# Mutating a minibinder against a Sphingobium DUF3240 domain-containing protein

Target sequence: MSRLVLTIFCAASDGQTIAAALRDALDAPVHLRREDVLGRDFGDAGTGERVAGTLLRMAVEVEIMARQVAEAVETARRARRRLPFRWRTVAMLDGGRVE

Starting binder: QHSEEQIDKLEWLFEVLFNKIYEQAQREGDQEALERADEKFDEIYEAAMGMSNEEFEEFLAEARREARKVYDGDAEEIAAAVLRLSRAIRRRRQ

The two are predicted to dock like this:
């Protein structure tokens, strides 16, 4: 089974809740990064709209097996309130822990 | 009925409007505030999804104006903007 990195890009308000749910469901550590995201809606008009086009999001990252992807995404869906999230997986070529 | 771009814009605007409300309610442990925010989200979102394409574009423009007013606002200012959008939705249903 290949290992994957699942990254969920959600609204900042959902980040801790999603991370905790994934940690519990997958019994795995979960990494969090706050991100500023430039969106499409505010980027094409007036100076105020360019500034207003930044969203505060969280990237929630966990290492999983391919067979766990559906469970992980559903766990995140149930844990969020209402705001959408995006997700992707990337294959790991290698990885490990150094003591 | 609505294009992917239109939906993306609405979702972006909802993120601007609701994220701080949710964060404040979570910080305060205020479950009732979380539930009230969910109800307003569902009301406005469901109404928007049910609009014609023309009505949807008009609503997007109005929601964008409200989001601009409160972009740097606190959760109370944003909540007031959400209530104004809720009232606008009810007017459009006539």
């Amino acid at each position: 089974m290949s290992r994957l990195v699942l990254t969920i890009f959600c609204a900042a308000s959902d980040g801790q809740t999603i991370a905790a749910a994934l940690r519990d469901a997958l019994d795995a550590p979960v990494h969090l990064r706050r991100e500023d995201v430039l969106g499409r809606d505010f980027g094409d008009a007036g100076t105020g709209e360019r500034v207003a086009g930044t969203l505060l999001r969280m990237a929630v990252e966990v290492e999983i097996m391919a067979r766990q992807v559906a469970e992980a995404v559903e766990t995140a869906r149930r844990a969020r309130r209402r705001l959408p999230f995006r997700w992707r997986t990337v294959a790991m070529l290698d990885g490990g822990r150094v003591e | 009925q609505h294009s992917e771009e239109q939906i993306d814009k609405l979702e972006w605007l909802f993120e601007v409007l609701f994220n701080k409300i949710y964060e404040q309610a979570q910080r305060e442990g205020d479950q009732e505030a979380l539930e009230r925010a969910d109800e307003k989200f569902d009301e406005i979102y469901e109404a928007a999804m049910g609009m014609s394409n023309e009505e949807f574009e008009e609503f997007l423009a109005e929601a964008r104006r409200e989001a601009r007013k409160v972009y740097d606002g606190d959760a109370e200012e944003i909540a007031a903007a959400v209530l104004r959008l809720s009232r606008a939705i009810r007017r459009r249903r006539q």

All structures and binding effects here are predictions from computer models, not measurements.

## Mutant 1

Q: Are tyrosine in place of the binder's Leu34 (helix 2) and phenylalanine in place of Arg68 (helix 3) an upgrade?

A: No, a large predicted downgrade from the parent, the best design so far. Leu34 rests against target Arg81, and Arg68 forms a salt bridge with target Glu49. Phenylalanine cannot make that bridge, but the mutant has no reliable modelled pose, and either mutation could be responsible.

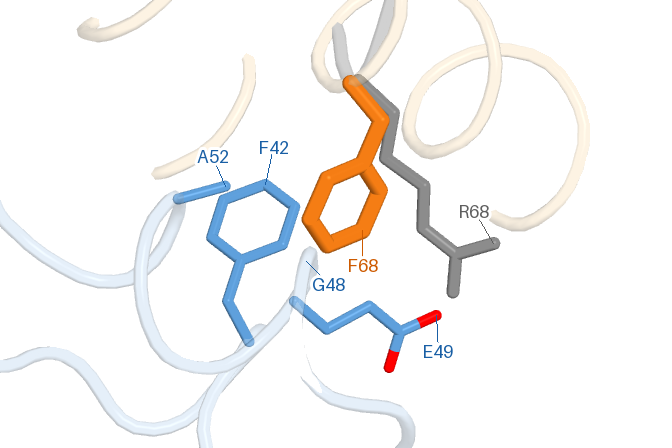
Phenylalanine (orange) in place of Arg68 (gray), overlaid on the parent's pose near target Phe42 and Glu49 (blue). Here and below, any dashes link polar atoms that lie close in one sampled model; a bond that most other predictions lack is treated as absent in the text.

## Mutant 2

Q: Does glutamate in place of the binder's loop residue Tyr71 push affinity up or down?

A: Neither direction, the prediction suggests, so the parent stays. Glutamate keeps the contact with target Ala52 but loses the hydrogen bond to the target's Thr54 backbone, which seems dispensable here.

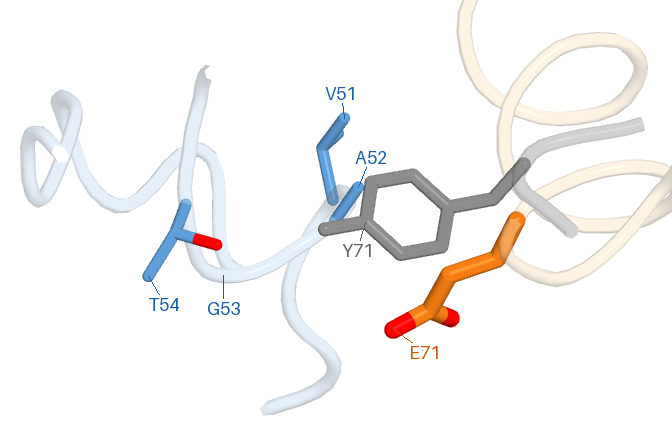
Glutamate in place of Tyr71, beside target Ala52 and Thr54.

## Mutant 3

Q: Is arginine in place of the binder's Glu35, in helix 2, a gain-of-affinity mutation?

A: No, predicted affinity falls sharply. Glu35 only grazes target Arg81, yet the mutant finds no convincing pose. Positive charge may be unwelcome so close to the target's Arg81 and Arg82.

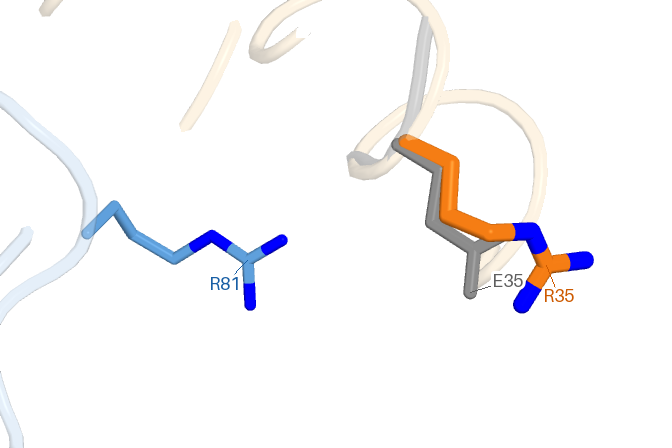
Arginine in place of Glu35, overlaid on the parent's pose near target Arg81.

## Mutant 4

Q: Is arginine in place of the binder's Glu15, in helix 1, an upgrade?

A: No, a severe predicted downgrade. Glu15 nestles against target Ala11, Leu55 and Leu83 and pairs with Arg57. The mutant cannot be placed with confidence, probably because a larger, positive side chain turns that attraction into repulsion.

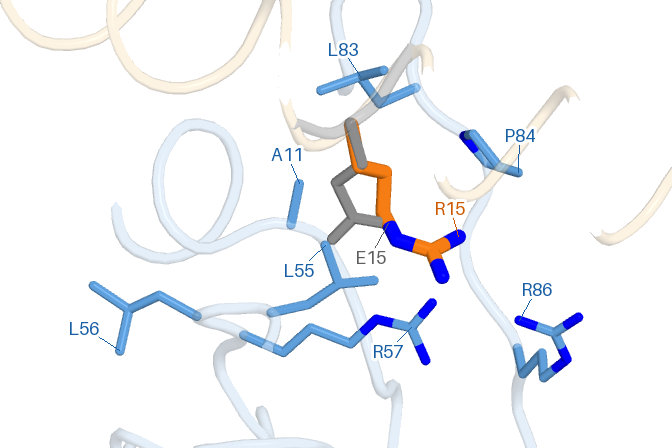
Arginine in place of Glu15, overlaid on the parent's pose near target Leu55, Arg57 and Leu83.

## Mutant 5

Q: Do phenylalanine in place of the binder's Leu13 (helix 1) and leucine in place of Ala63 (helix 3) push affinity up or down?

A: Up, by prediction, and this becomes the parent. Leu13 has no lasting target contact, whereas the larger Phe13 reaches target Val51. Position 63 stays off the interface. Binder Trp12 gains target Val37, while binder Glu23 loses its salt bridge to target Arg34. Extra hydrophobic contact plausibly helps, though neither mutation is tested alone.

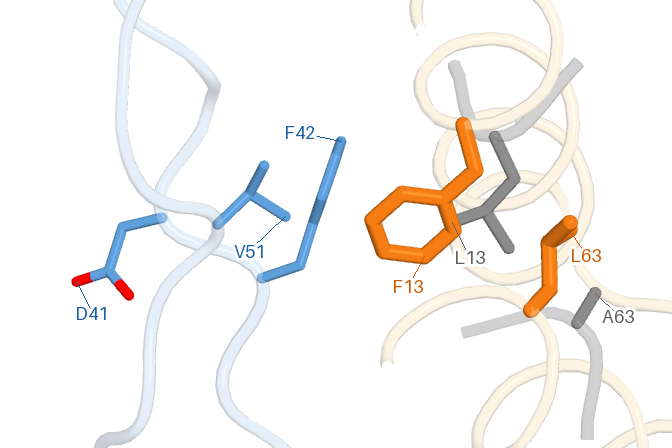
Phenylalanine in place of Leu13 and leucine in place of Ala63, with target Phe42 and Val51.

## Mutant 6

Q: Do tyrosine in place of the binder's Phe13 and glutamate in place of Gln26, both in helix 1, bring a gain in affinity?

A: No, they reduce predicted affinity. Tyr13 gives up target Val51 and only brushes Phe42. Glu26 loses glutamine's hydrogen bond to the target's Ser13 backbone, perhaps because it lacks an amide donor. Either loss could outweigh binder Arg68's added packing against target Glu49.

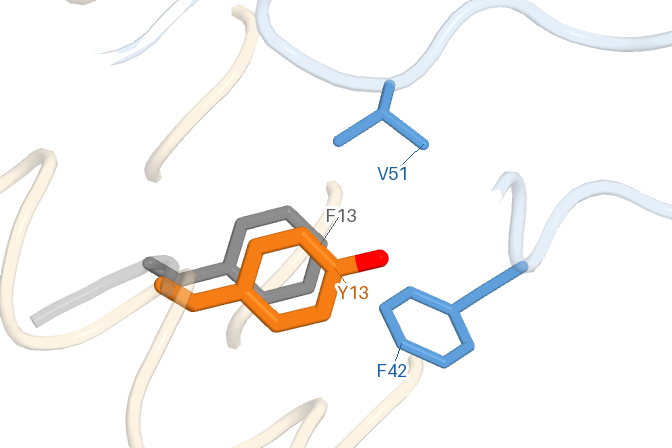
Tyrosine in place of Phe13, near target Phe42 and Val51.

## Mutant 7

Q: Are glutamate in place of the binder's Lys9 (helix 1) and leucine in place of Ile44 (helix 2) an upgrade?

A: Yes, a predicted upgrade, and the new parent. Lys9 lies against target Phe42 and pairs with Asp44, whereas Glu9 meets Arg40. Binder Glu5 now forms a salt bridge with that arginine, and binder Trp12 and Phe13 pack against it, though Trp12 leaves target Leu38. Negative charge may suit Arg40, but Leu44, off the interface like the isoleucine before it, could also contribute.

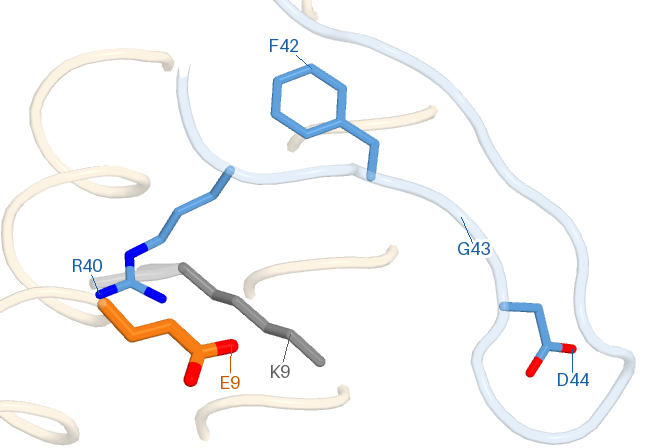
Glutamate in place of Lys9, near target Arg40, Phe42 and Asp44.

## Mutant 8

Q: Does arginine in place of the binder's Glu5, in helix 1, push affinity up or down?

A: Neither, as modelled, and the parent stays. Arg5 only skims target Arg40 and Phe42, losing glutamate's salt bridge to Arg40, and binder Asp8 loses its bridge to target Arg86. Binder Glu9 and Trp12 shift from target Arg40 to Phe42, with Trp12 also reaching Thr54, which may compensate.

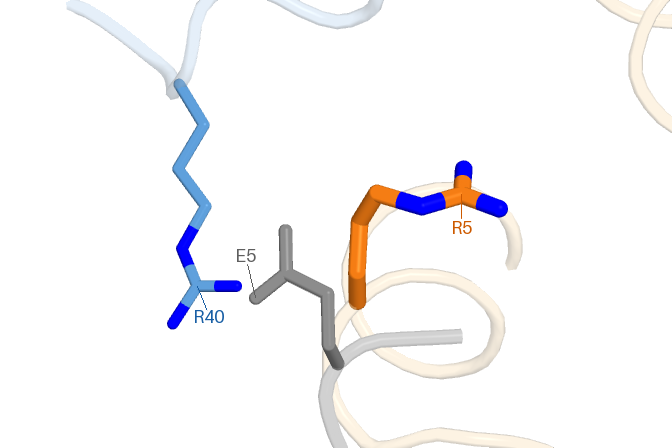
Arginine in place of Glu5, near target Arg40.

## Mutant 9

Q: Do aspartate in place of the binder's Glu15 and histidine in place of Phe18, both in helix 1, improve affinity?

A: No, predicted affinity drops steeply, and no dependable pose emerges. Aspartate keeps the charge but may be too short for target Arg57. Histidine is more polar than Phe18 and may cover target Leu83 poorly. Their effects cannot be separated.

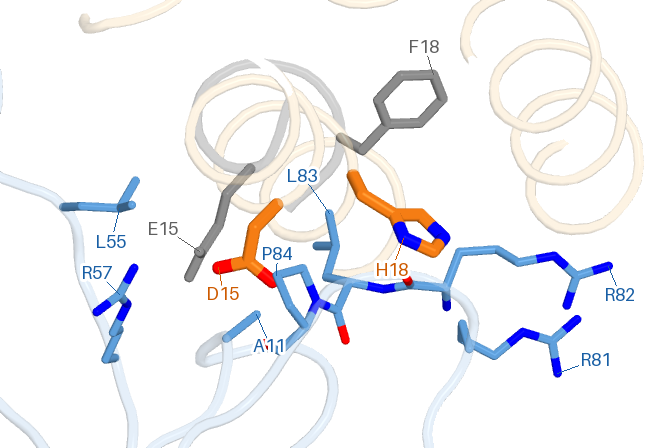
Aspartate in place of Glu15 and histidine in place of Phe18, overlaid on the parent's pose near target Arg57 and Leu83.

## Mutant 10

Q: Is glutamate in place of the binder's Gln31, in helix 2, an upgrade?

A: No, more of a predicted sidegrade, so it is not kept. Both side chains sit at the fringe of target Arg81, apparently too loosely for the added charge to matter.

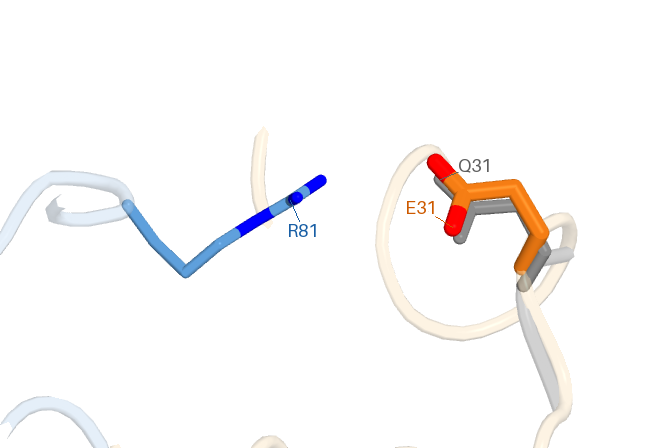
Glutamate in place of Gln31, near target Arg81.

## Mutant 11

Q: Do isoleucine in place of the binder's Leu34 and asparagine in place of Phe41, both in helix 2, push affinity up or down?

A: Far down, by prediction. In the parent, Leu34 leans on target Arg81, and Phe41 covers Arg82 and Leu83. The mutant's pose is uncertain. Small, polar asparagine probably cannot replace the ring's packing, though isoleucine may share the blame.

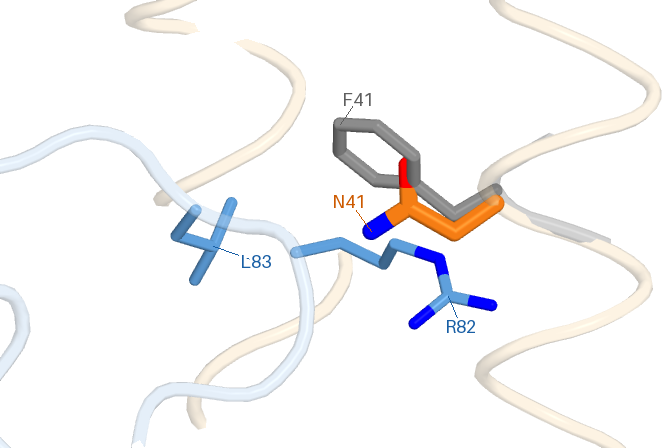
Asparagine in place of Phe41, overlaid on the parent's pose near target Arg82 and Leu83.

## Mutant 12

Q: Are glutamate in place of the binder's Asn19 and glutamate in place of Gln26, both in helix 1, gain-of-affinity mutations?

A: No, together they greatly reduce predicted affinity and leave no trustworthy pose. Asn19 hydrogen-bonds to target Ser13 and to the backbone of Ala12 and Ser13, which Gln26 also reaches at Ser13. Losing both amide donors probably undoes this network.

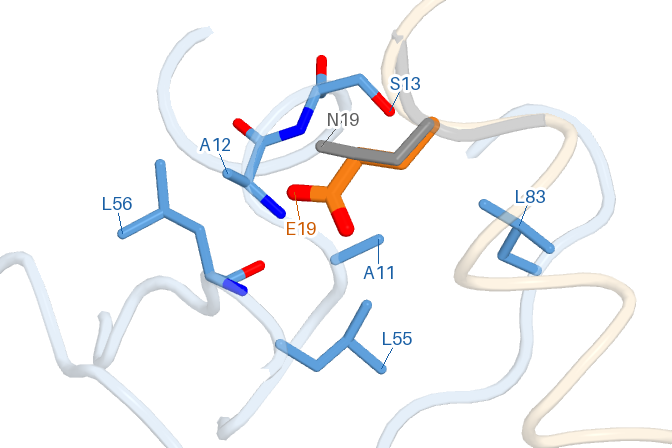
Glutamate in place of Asn19, overlaid on the parent's pose near target Ala12 and Ser13.

## Mutant 13

Q: Are leucine in place of the binder's Phe13 and glutamate in place of Gln26, both in helix 1, an upgrade?

A: No, a major predicted downgrade. Phe13 packs against target Arg40 and Phe42, while leucine makes no lasting contact. Glu26 again loses the bond to target Ser13, merely grazing Thr17 and Arg81. Binder Asn19 lets go of target Ala12, and binder Glu9 and Trp12 leave target Arg40. New contacts, from binder Glu5 to the Arg40 backbone and Trp12 to Phe42, seem insufficient. Either mutation could drive the decline.

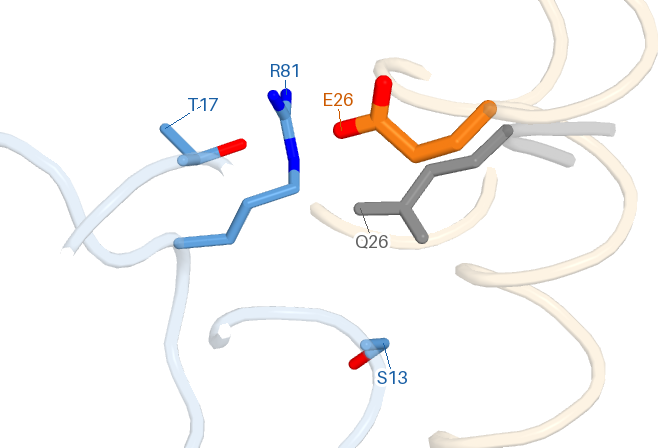
Glutamate in place of Gln26, near target Ser13, Thr17 and Arg81.

## Mutant 14

Q: Do isoleucine in place of the binder's Leu34 and tyrosine in place of Phe41, both in helix 2, push affinity up or down?

A: Down, in the model. Ile34 keeps only a glancing contact with target Arg81, while Tyr41 preserves the packing against Arg82 and Leu83. Mutant 11 differs only at position 41 and fares much worse, suggesting that a ring suits this spot better than asparagine.

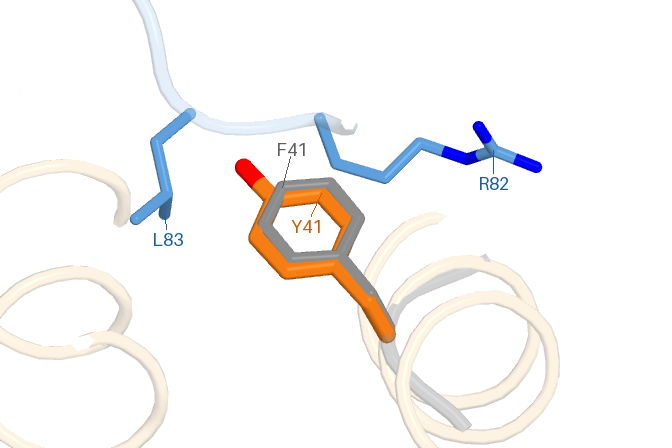
Tyrosine in place of Phe41, against target Arg82 and Leu83.

## Mutant 15

Q: Do aspartate in place of the binder's Glu15 (helix 1) and lysine in place of Ala67 (helix 3) bring a gain in affinity?

A: No, predicted affinity falls heavily, with no credible pose. Ala67 lies at the edge of target Phe42, where lysine might crowd the interface. Both mutants carrying Asp15 fare badly, hinting that reaching target Arg57 takes glutamate's length, although aspartate is never tested alone.

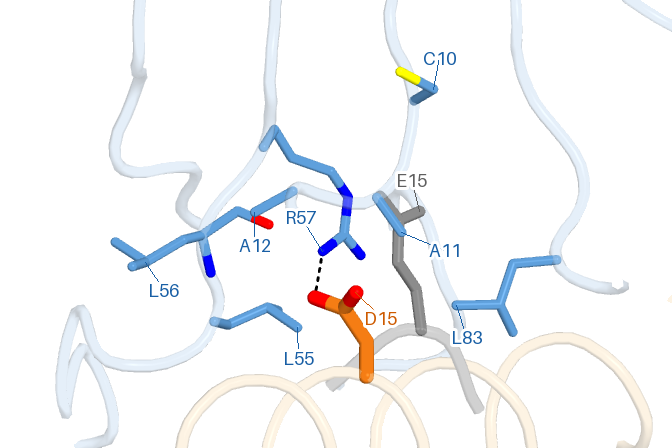
Aspartate in place of Glu15, near target Ala11, Leu55 and Arg57.

## Mutant 16

Q: Is alanine in place of the binder's Ile78, in helix 4, an upgrade?

A: Yes, a predicted upgrade, and it is kept. Neither side chain has a lasting target contact. Binder Glu9, Trp12 and Phe13 leave target Arg40, while Glu9 and Trp12 gain Phe42 and Trp12 adds Thr54. Mutant 8 shows similar shifts without benefit, so the contacts do not explain the gain.

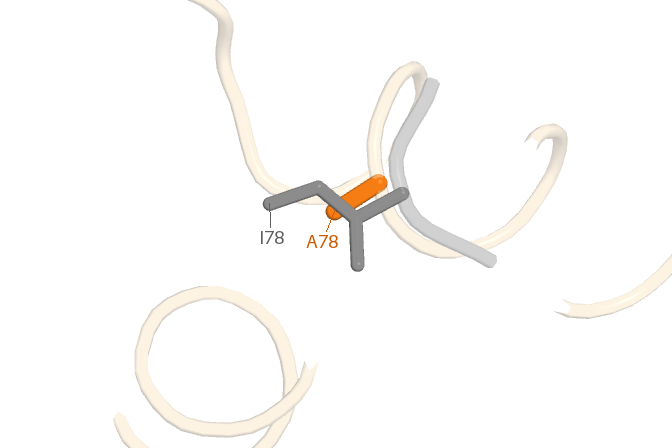
Alanine in place of Ile78, with no target residue close enough to draw.

## The final design

Mutant 16 is the best overall, with a confidently modelled interface and far better predicted binding than the start. It carries Glu9, Phe13, Leu44, Leu63 and Ala78.

Final binder: QHSEEQIDELEWFFEVLFNKIYEQAQREGDQEALERADEKFDELYEAAMGMSNEEFEEFLAELRREARKVYDGDAEEAAAAVLRLSRAIRRRRQ

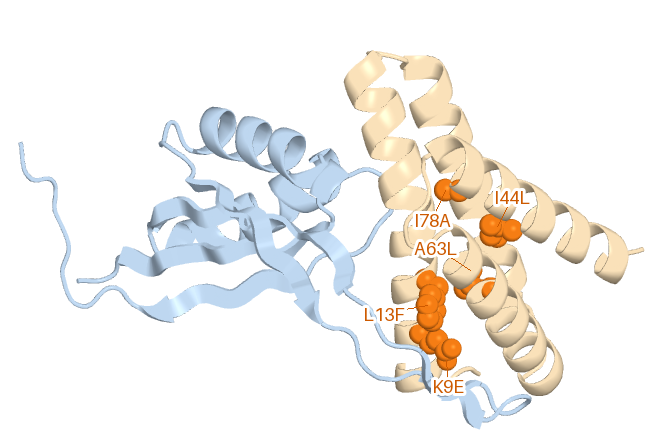
The final complex, target pale blue and binder pale orange, with side chains that differ from the start as orange spheres.

## What the predictions favor

In the binder's helix 1, the predictions favor glutamate at 15, paired with target Arg57, and the amides Asn19 and Gln26 at target Ser13. Aromatic side chains supply much of the packing: Trp12 and Phe13 around target Phe42, and Phe18 and Tyr22 on target Leu83.

In helix 2, they favor Leu34 and Phe41 against the target's Arg81 to Leu83 loop, with Asp38 and Asp42 pairing with its arginines. Binder Asp8 also bridges to target Arg40, and binder Arg64 and Arg68 meet the acidic patch of target Asp44 and Glu49. Support for these residues comes mostly from modelled contacts or paired mutations.

The clearest thing to avoid is arginine at binder position 15 or 35. Aspartate at 15, glutamate at 19 or 26, and small polar residues at 41 also look unfavorable. Binder positions 5, 31 and 71 tolerate the changes tried, and position 78 shows that a residue away from the interface can still improve predicted binding.